# Minibinder substitutions against an Amanita muscaria glutathione transferase

The target is a glutathione transferase from Amanita muscaria.

Target sequence: MVGLDSTLALYSIPAALATVFYPHLRMAIAASKFSKWNNLAPRTNLDMVKESGKVSPELAAQLDRMKFAHVNGLETFPLWIGGILAGIIAGLDNYTLNTHALAFLVLRSLYNFAYINQRGQVLSTLRSIFFTCSVAVSLSLIFKAASALSLR

Starting binder: VKELSPDEEEELKSFPNFFAEFFLEFLKSQKDYFTEKLENNDGDEDDEEVEDIRLMIEIISALYDVLEELLRPP

Co-folded model of the target and the binder:
Amino acid sequence: MVGLDSTLALYSIPAALATVFYPHLRMAIAASKFSKWNNLAPRTNLDMVKESGKVSPELAAQLDRMKFAHVNGLETFPLWIGGILAGIIAGLDNYTLNTHALAFLVLRSLYNFAYINQRGQVLSTLRSIFFTCSVAVSLSLIFKAASALSLR
Amino acid sequence: VKELSPDEEEELKSFPNFFAEFFLEFLKSQKDYFTEKLENNDGDEDDEEVEDIRLMIEIISALYDVLEELLRPP
Repeated sequence: MVGLDSTLALYSIPAALATVFYPHLRMAIAASKFSKWNNLAPRTNLDMVKESGKVSPELAAQLDRMKFAHVNGLETFPLWIGGILAGIIAGLDNYTLNTHALAFLVLRSLYNFAYINQRGQVLSTLRSIFFTCSVAVSLSLIFKAASALSLR
Repeated sequence: VKELSPDEEEELKSFPNFFAEFFLEFLKSQKDYFTEKLENNDGDEDDEEVEDIRLMIEIISALYDVLEELLRPP
């Protein structure tokens, strides 16, 4: 039976990658409703949709936030990889690794939700708090791993 | 493997705890700030904003409780 004591730590890496690309998928789907998707230069499609005149300023801003959430995910992803791999190398127990992984995945999902749906100061503050908590979870693994390896 | 003095061993063991305490204090300060902001609201024409701030305080409190258990060593 699979639980928080199971050897699941490495599966958190592809799961985290899914949270990185979810905002990009949302953006691509929404943008393709207003313009033909050009796979030859896919990074320009958002700019072309915004320049089309078919998109309200509110939707254009939301599409930008989907892009920015994706970029933030790309920036945070290496820290998670470093943290979970360091924890595995240090021999941290599966419960510790899995609870940190669950917390990180939930926090990144909440970050994406808060940013994509940001309408005011409350959600923007929560976005920043979710981001900071996800970094803290990753750093917690790094510090616990460093401590465990130094005391070996 | 190098031998660690008792002082060096205690210092190395304390880093995860120092980090946990620092971050938990950060969350506590955010909760206190928004709690005080809500209590000092003296002309509240924006009931939706008040409810949103109350929800945010609850979320920060929940994060504190979860992370207190998670970040501190057993």

All structures and binding outcomes here were computed by a model, and none was measured in an experiment.

## Lys37→Ser + Leu70→Lys

Predicted binding was much weaker than for the starting design, and the model could not place the binder reliably. Lys37, on the binder's first helix, had only grazed the target's Gln121. Leu70, on the second, had packed against target residues Thr99, His100 and Val137, with a backbone hydrogen bond to Lys144. A charge may fit poorly there, though neither substitution was tested alone.

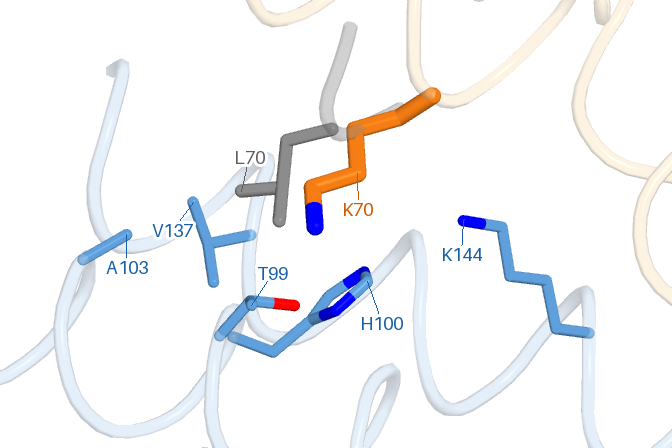
Leu70→Lys overlaid on the earlier pose near Thr99, His100, Val137 and Lys144, with the old side chain gray, the new one orange and target residues blue. Here and below, any dashes link polar atoms that lie close in one sampled model; only those that persist from model to model count as bonds in the text.

## Phe19→Val + Leu70→Ser

This variant came out far behind the start in the prediction, again without a dependable pose. Phe19, on the first helix, had covered the target's Ala136, Leu139, Ser140 and Phe143. Shrinking both it and Leu70 probably removed too much hydrophobic packing.

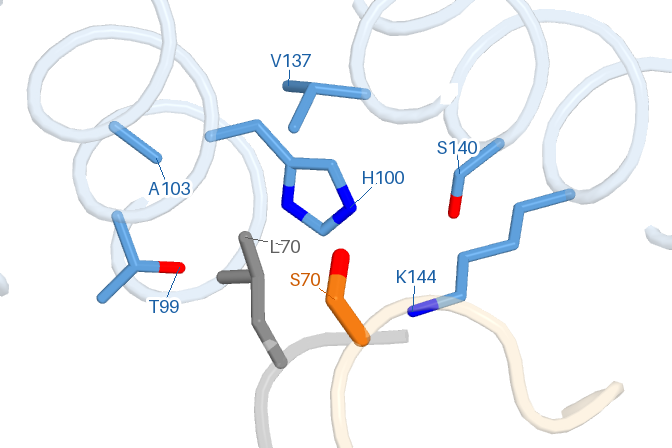
Leu70→Ser with target residues Thr99, His100, Val137 and Lys144.

## Leu12→Arg + Pro16→Lys

These first-helix substitutions were predicted to be harmful. Arg12 hydrogen-bonded to the target's Ser150 but lost leucine's backbone bond to Ser147. Proline had touched the target's Phe143, Lys144 and Ser147, whereas lysine kept only Phe143. A positive charge so near Lys144 may have been unfavorable.

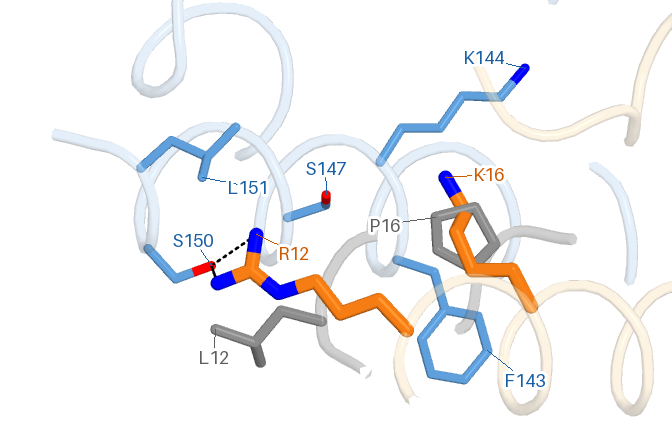
Leu12→Arg + Pro16→Lys near the target's Phe143, Lys144, Ser147 and Ser150.

## Pro16→Ala + Leu70→Tyr

The pair was expected to reduce affinity sharply, and the binder's placement became uncertain. Both original residues had contacted the target's Lys144, from different binder helices, so the changes may have disturbed that area from two sides.

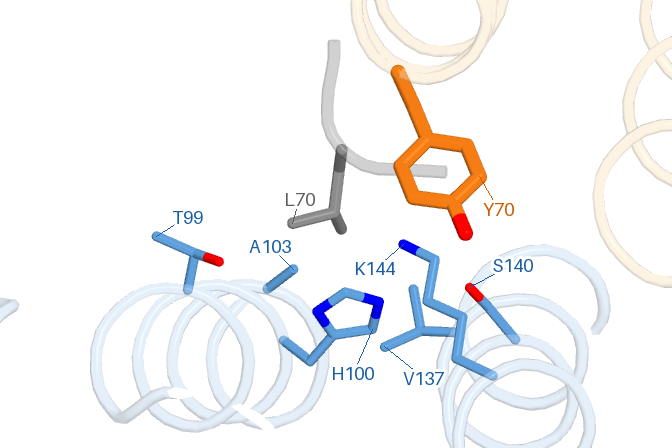
Leu70→Tyr overlaid on the earlier pose near the target's Thr99, His100, Val137 and Lys144.

## Pro16→His + Met56→Ala + Arg72→Ala

Predicted binding was stronger than for the start, making this the best design so far. His16 kept the contact with the target's Phe143. Ala56, on the second helix, retained the target's Leu126 but gave up Val122 and Thr125, while the binder's Phe34 reached Val122. Loop residue Ala72 took over Leu71's backbone bond to the target's Lys144.

The binder's Phe26 and Gln30 also gained the target's Ile129, but that had happened with Leu12→Arg + Pro16→Lys too. Removing arginine's charge near Lys144 may have helped, although the three effects could not be separated.

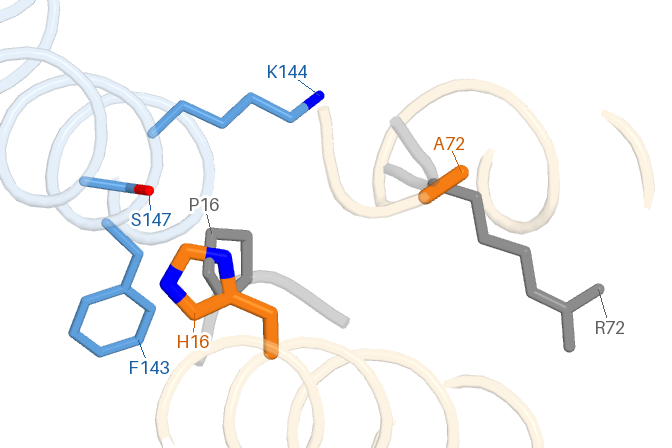
Pro16→His + Arg72→Ala near the target's Phe143, Lys144 and Ser147.

## Glu9→Leu + Leu63→Tyr + Glu69→Asp

This variant scored far below the best design so far in predicted binding and had no trustworthy pose. The glutamates had merely brushed the target's Leu151 and Tyr95, while Leu63, on the second helix, had rested on its Phe130. A bulky, polar-tipped tyrosine there was a plausible culprit.

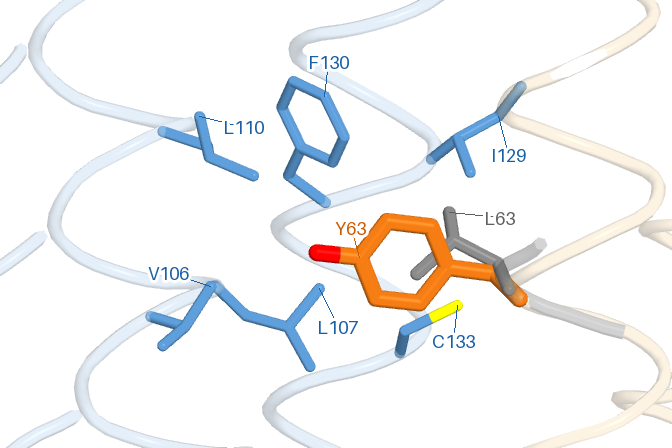
Leu63→Tyr among the target's Leu107, Ile129, Phe130 and Cys133.

## His16→Thr + Phe23→Glu + Leu70→Phe

The prediction put this combination far behind. Thr16 still touched the target's Phe143, and Phe70 added contacts with its Ala103 and Ser140. Glu23, on the first helix, stayed against the target's Thr132 and Ala136 and hydrogen-bonded to Thr132. Burying a carboxylate on this largely nonpolar face may have cost more than the new contacts returned.

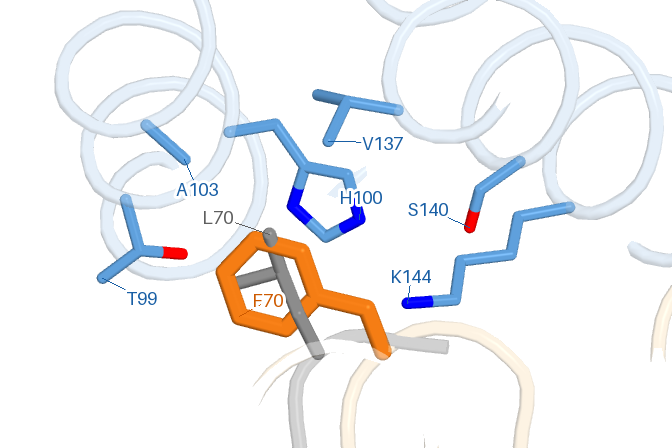
Leu70→Phe with the target's Thr99, His100, Ala103, Val137 and Ser140.

## His16→Leu + Phe19→Thr + Leu63→Met

Predicted binding was much weaker. Leu16 added the target's Lys144 and Met63 its Cys133, but Thr19 held only Phe143, leaving Ala136, Leu139 and Ser140. As with valine earlier, a short side chain probably could not replace the ring at binder position 19.

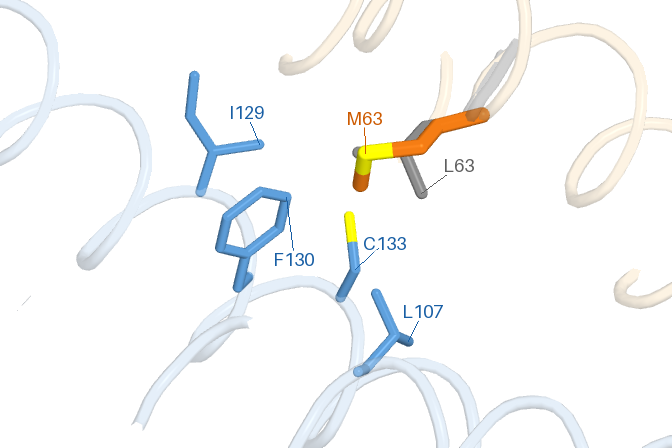
Leu63→Met near the target's Leu107, Phe130 and Cys133.

## Phe26→Tyr + Gln30→His

This first-helix pair was predicted to be helpful and was carried forward. Tyr26 preserved the packing on the target's Ile129 and Thr132 and added a hydrogen bond to Thr132. His30 lay against Ile129, as glutamine had. Gaining a polar bond while keeping the ring could explain the result, but histidine may have contributed.

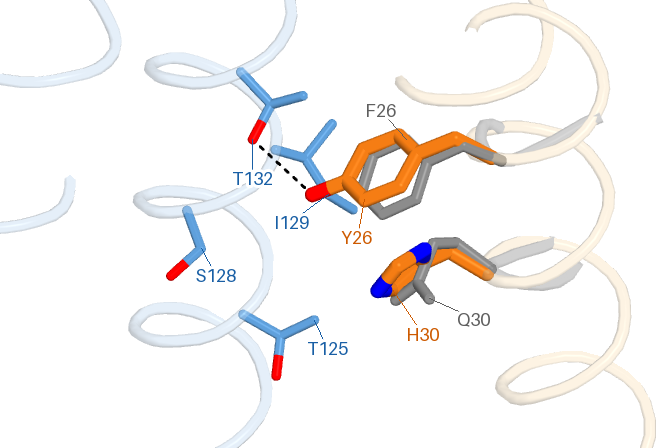
Phe26→Tyr + Gln30→His near the target's Thr125, Ile129 and Thr132.

## Leu27→Gly + Glu48→Arg

These substitutions were expected to reduce affinity greatly. Gly27 lost leucine's packing on the target's Cys133, and glycine also tends to destabilize helices. On the second helix, Glu48 had formed a salt bridge with the target's Arg119, so arginine replaced an attraction with neighboring like charges. Either change could have been costly.

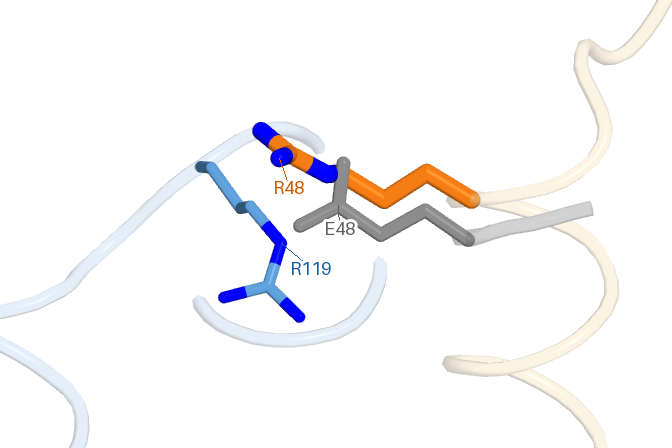
Glu48→Arg beside the target's Arg119.

## Leu12→Met + Ala20→Gln

The variant came out ahead in the prediction and became the best design so far. Met12 packed on the target's Ser147 just as leucine had, and binder position 20, also on the first helix, made no lasting contact before or after. The contacts did not explain the gain.

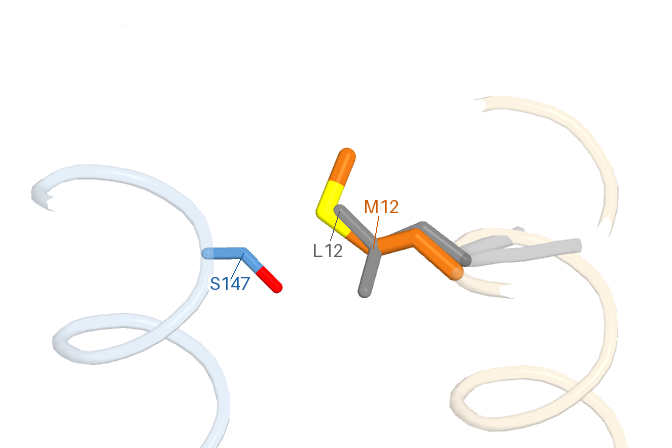
Leu12→Met beside the target's Ser147.

## Leu4→Asp + Tyr26→Met

Predicted binding was essentially unchanged, and the variant was not kept. Loop residue Asp4 still touched the target's Leu151, which the binder's Met12 now reached too. Met26 retained the target's Thr132 but lost the hydrogen bond and the Ile129 contact. That bond therefore seemed dispensable, unless other changes compensated.

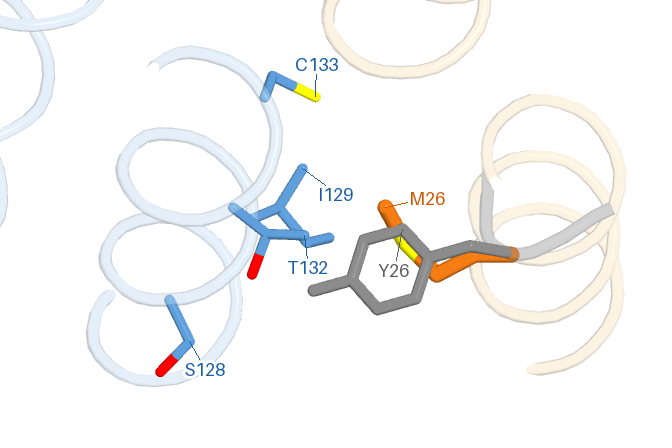
Tyr26→Met near the target's Ile129, Thr132 and Cys133.

## Leu4→Ile + Phe34→Leu + Leu70→Tyr

In predicted binding, this trio scored below the best design so far. Ile4 left the target's Leu151, and Leu34 lost the ring's contacts with Val122 and Thr125. Tyr70 touched the target's His100 and Val137 but lost Thr99 and the backbone bonds to His100 and Lys144. The losses were too widespread to blame on one substitution.

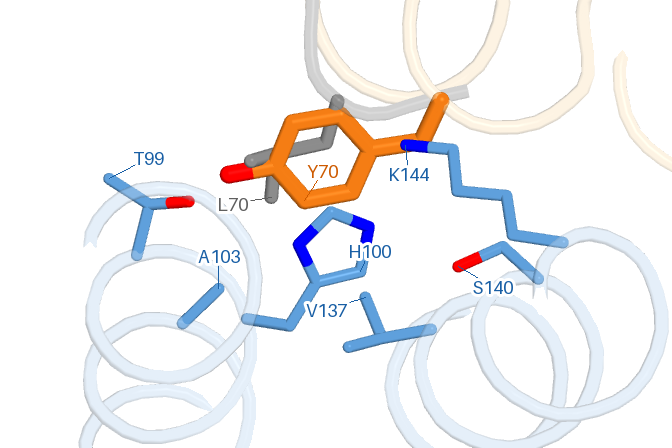
Leu70→Tyr with the target's Thr99, His100, Val137 and Lys144.

## His16→Ile + Tyr26→Ser

This pair was predicted to be harmful. His16 had by now been packing on the target's Phe143 and Lys144 and hydrogen-bonding to Ser147, whereas isoleucine only skimmed the surface. Ser26 lost the target's Ile129 and Thr132 altogether. Since methionine had been tolerated, reach may matter more than a hydroxyl at binder position 26.

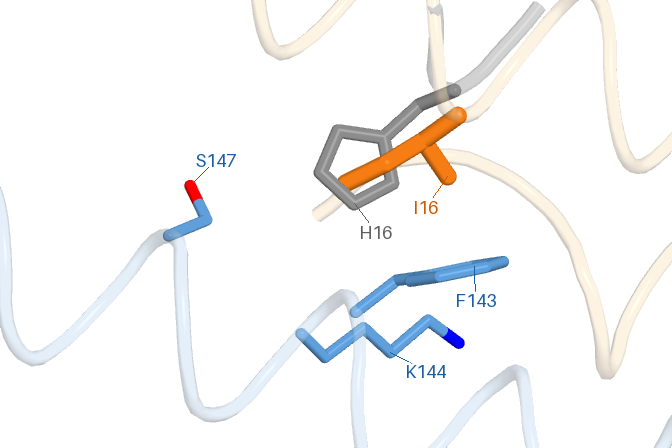
His16→Ile near the target's Phe143, Lys144 and Ser147.

## Ile53→Thr + Leu71→Arg

Predicted binding was far weaker with these second-helix substitutions. Binder position 53 stayed at the fringe of the target's Val122. Arg71 gave up leucine's packing on the target's Ser140 and lay near Lys144, where repulsion was possible. The binder's Met12 and His16 also lost their contacts with the target's Ser147.

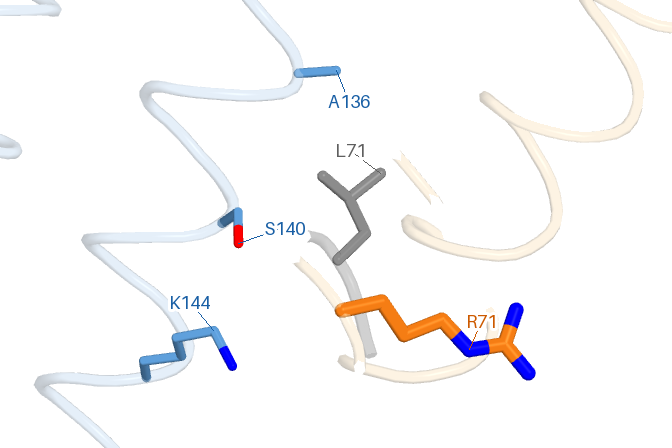
Leu71→Arg near the target's Ala136, Ser140 and Lys144.

## Ala56→Val + Leu71→Val

The variant fell behind in the prediction. Val56 added the target's Val122 to its Leu126 contact, and Val71 stayed on Ser140, so lost contacts were not the explanation. Valine's poor helix propensity might have mattered.

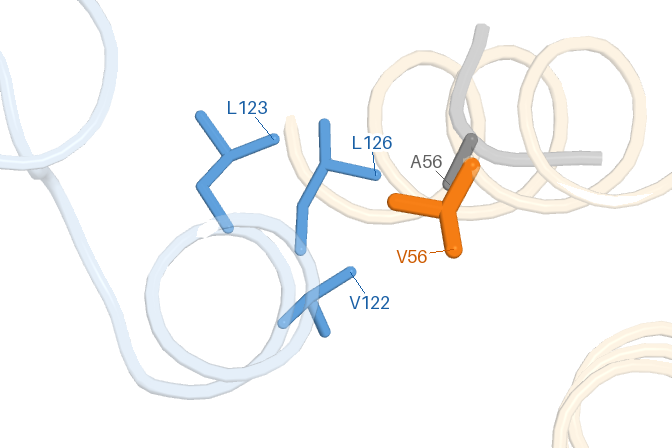
Ala56→Val near the target's Val122, Leu123 and Leu126.

## Phe23→Ile + Asp44→Gly + Asp52→Glu

This combination was predicted to be harmless but no better, and was not kept. Ile23 held the target's Ala136 and lost Thr132, while binder loop position 44 remained out of contact. Glu52, on the second helix, preserved both the salt bridge to the target's Arg119 and the packing on Val122, suggesting that either acid would serve.

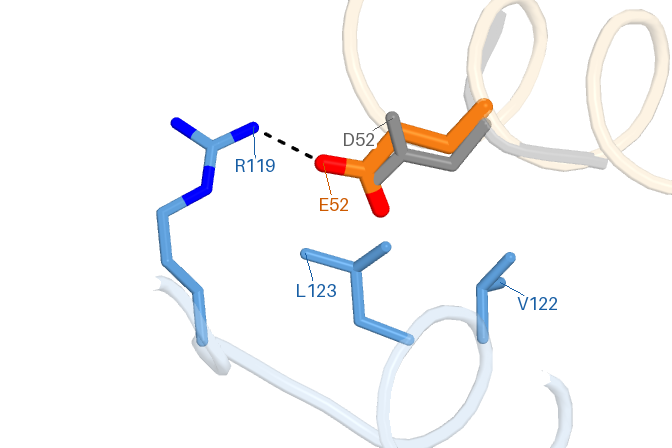
Asp52→Glu with the target's Arg119 and Val122.

## The final design

The best design overall carried Leu12→Met + Pro16→His + Ala20→Gln + Phe26→Tyr + Gln30→His + Met56→Ala + Arg72→Ala. Its predicted binding was much stronger than the start's, and its interface was modelled with confidence.

Final binder: VKELSPDEEEEMKSFHNFFQEFFLEYLKSHKDYFTEKLENNDGDEDDEEVEDIRLAIEIISALYDVLEELLAPP

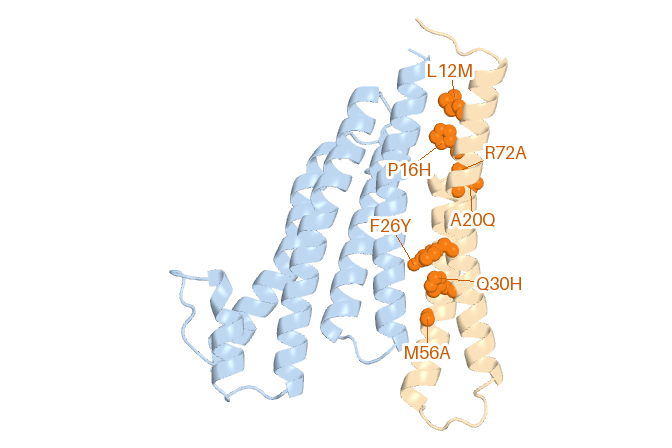
The final complex, with the target pale blue, the binder pale orange and side chains that differ from the start as orange spheres.

## What this target wants from a binder

These preferences are inferences, because every variant combined substitutions. The predictions favored two binder helices covering the target's mostly hydrophobic stretch from Val122 to Phe143. On the first, they favored aromatic Phe19 over the target's Ala136 to Phe143, a nonpolar residue at 23, Leu27 on Cys133 and Phe34 on Val122 and Thr125. Binder position 26 did best with a large side chain reaching the target's Thr132, and histidine suited position 16, beside its Phe143 and Ser147.

On the second helix, they favored small Ala56, Leu63 against the target's Phe130, and leucines at 70 and 71. Every variant replacing Leu70 fared worse. Ile59, Ile60 and Leu67 also carried packing but were never varied. Acidic binder residues at 48 and 52 complemented the target's Arg119.

The predictions argued against shrinking binder residues 19 or 27, putting an acid at 23, or bringing positive charge near the target's Arg119 or Lys144. Extra contacts alone did not ensure stronger predicted binding.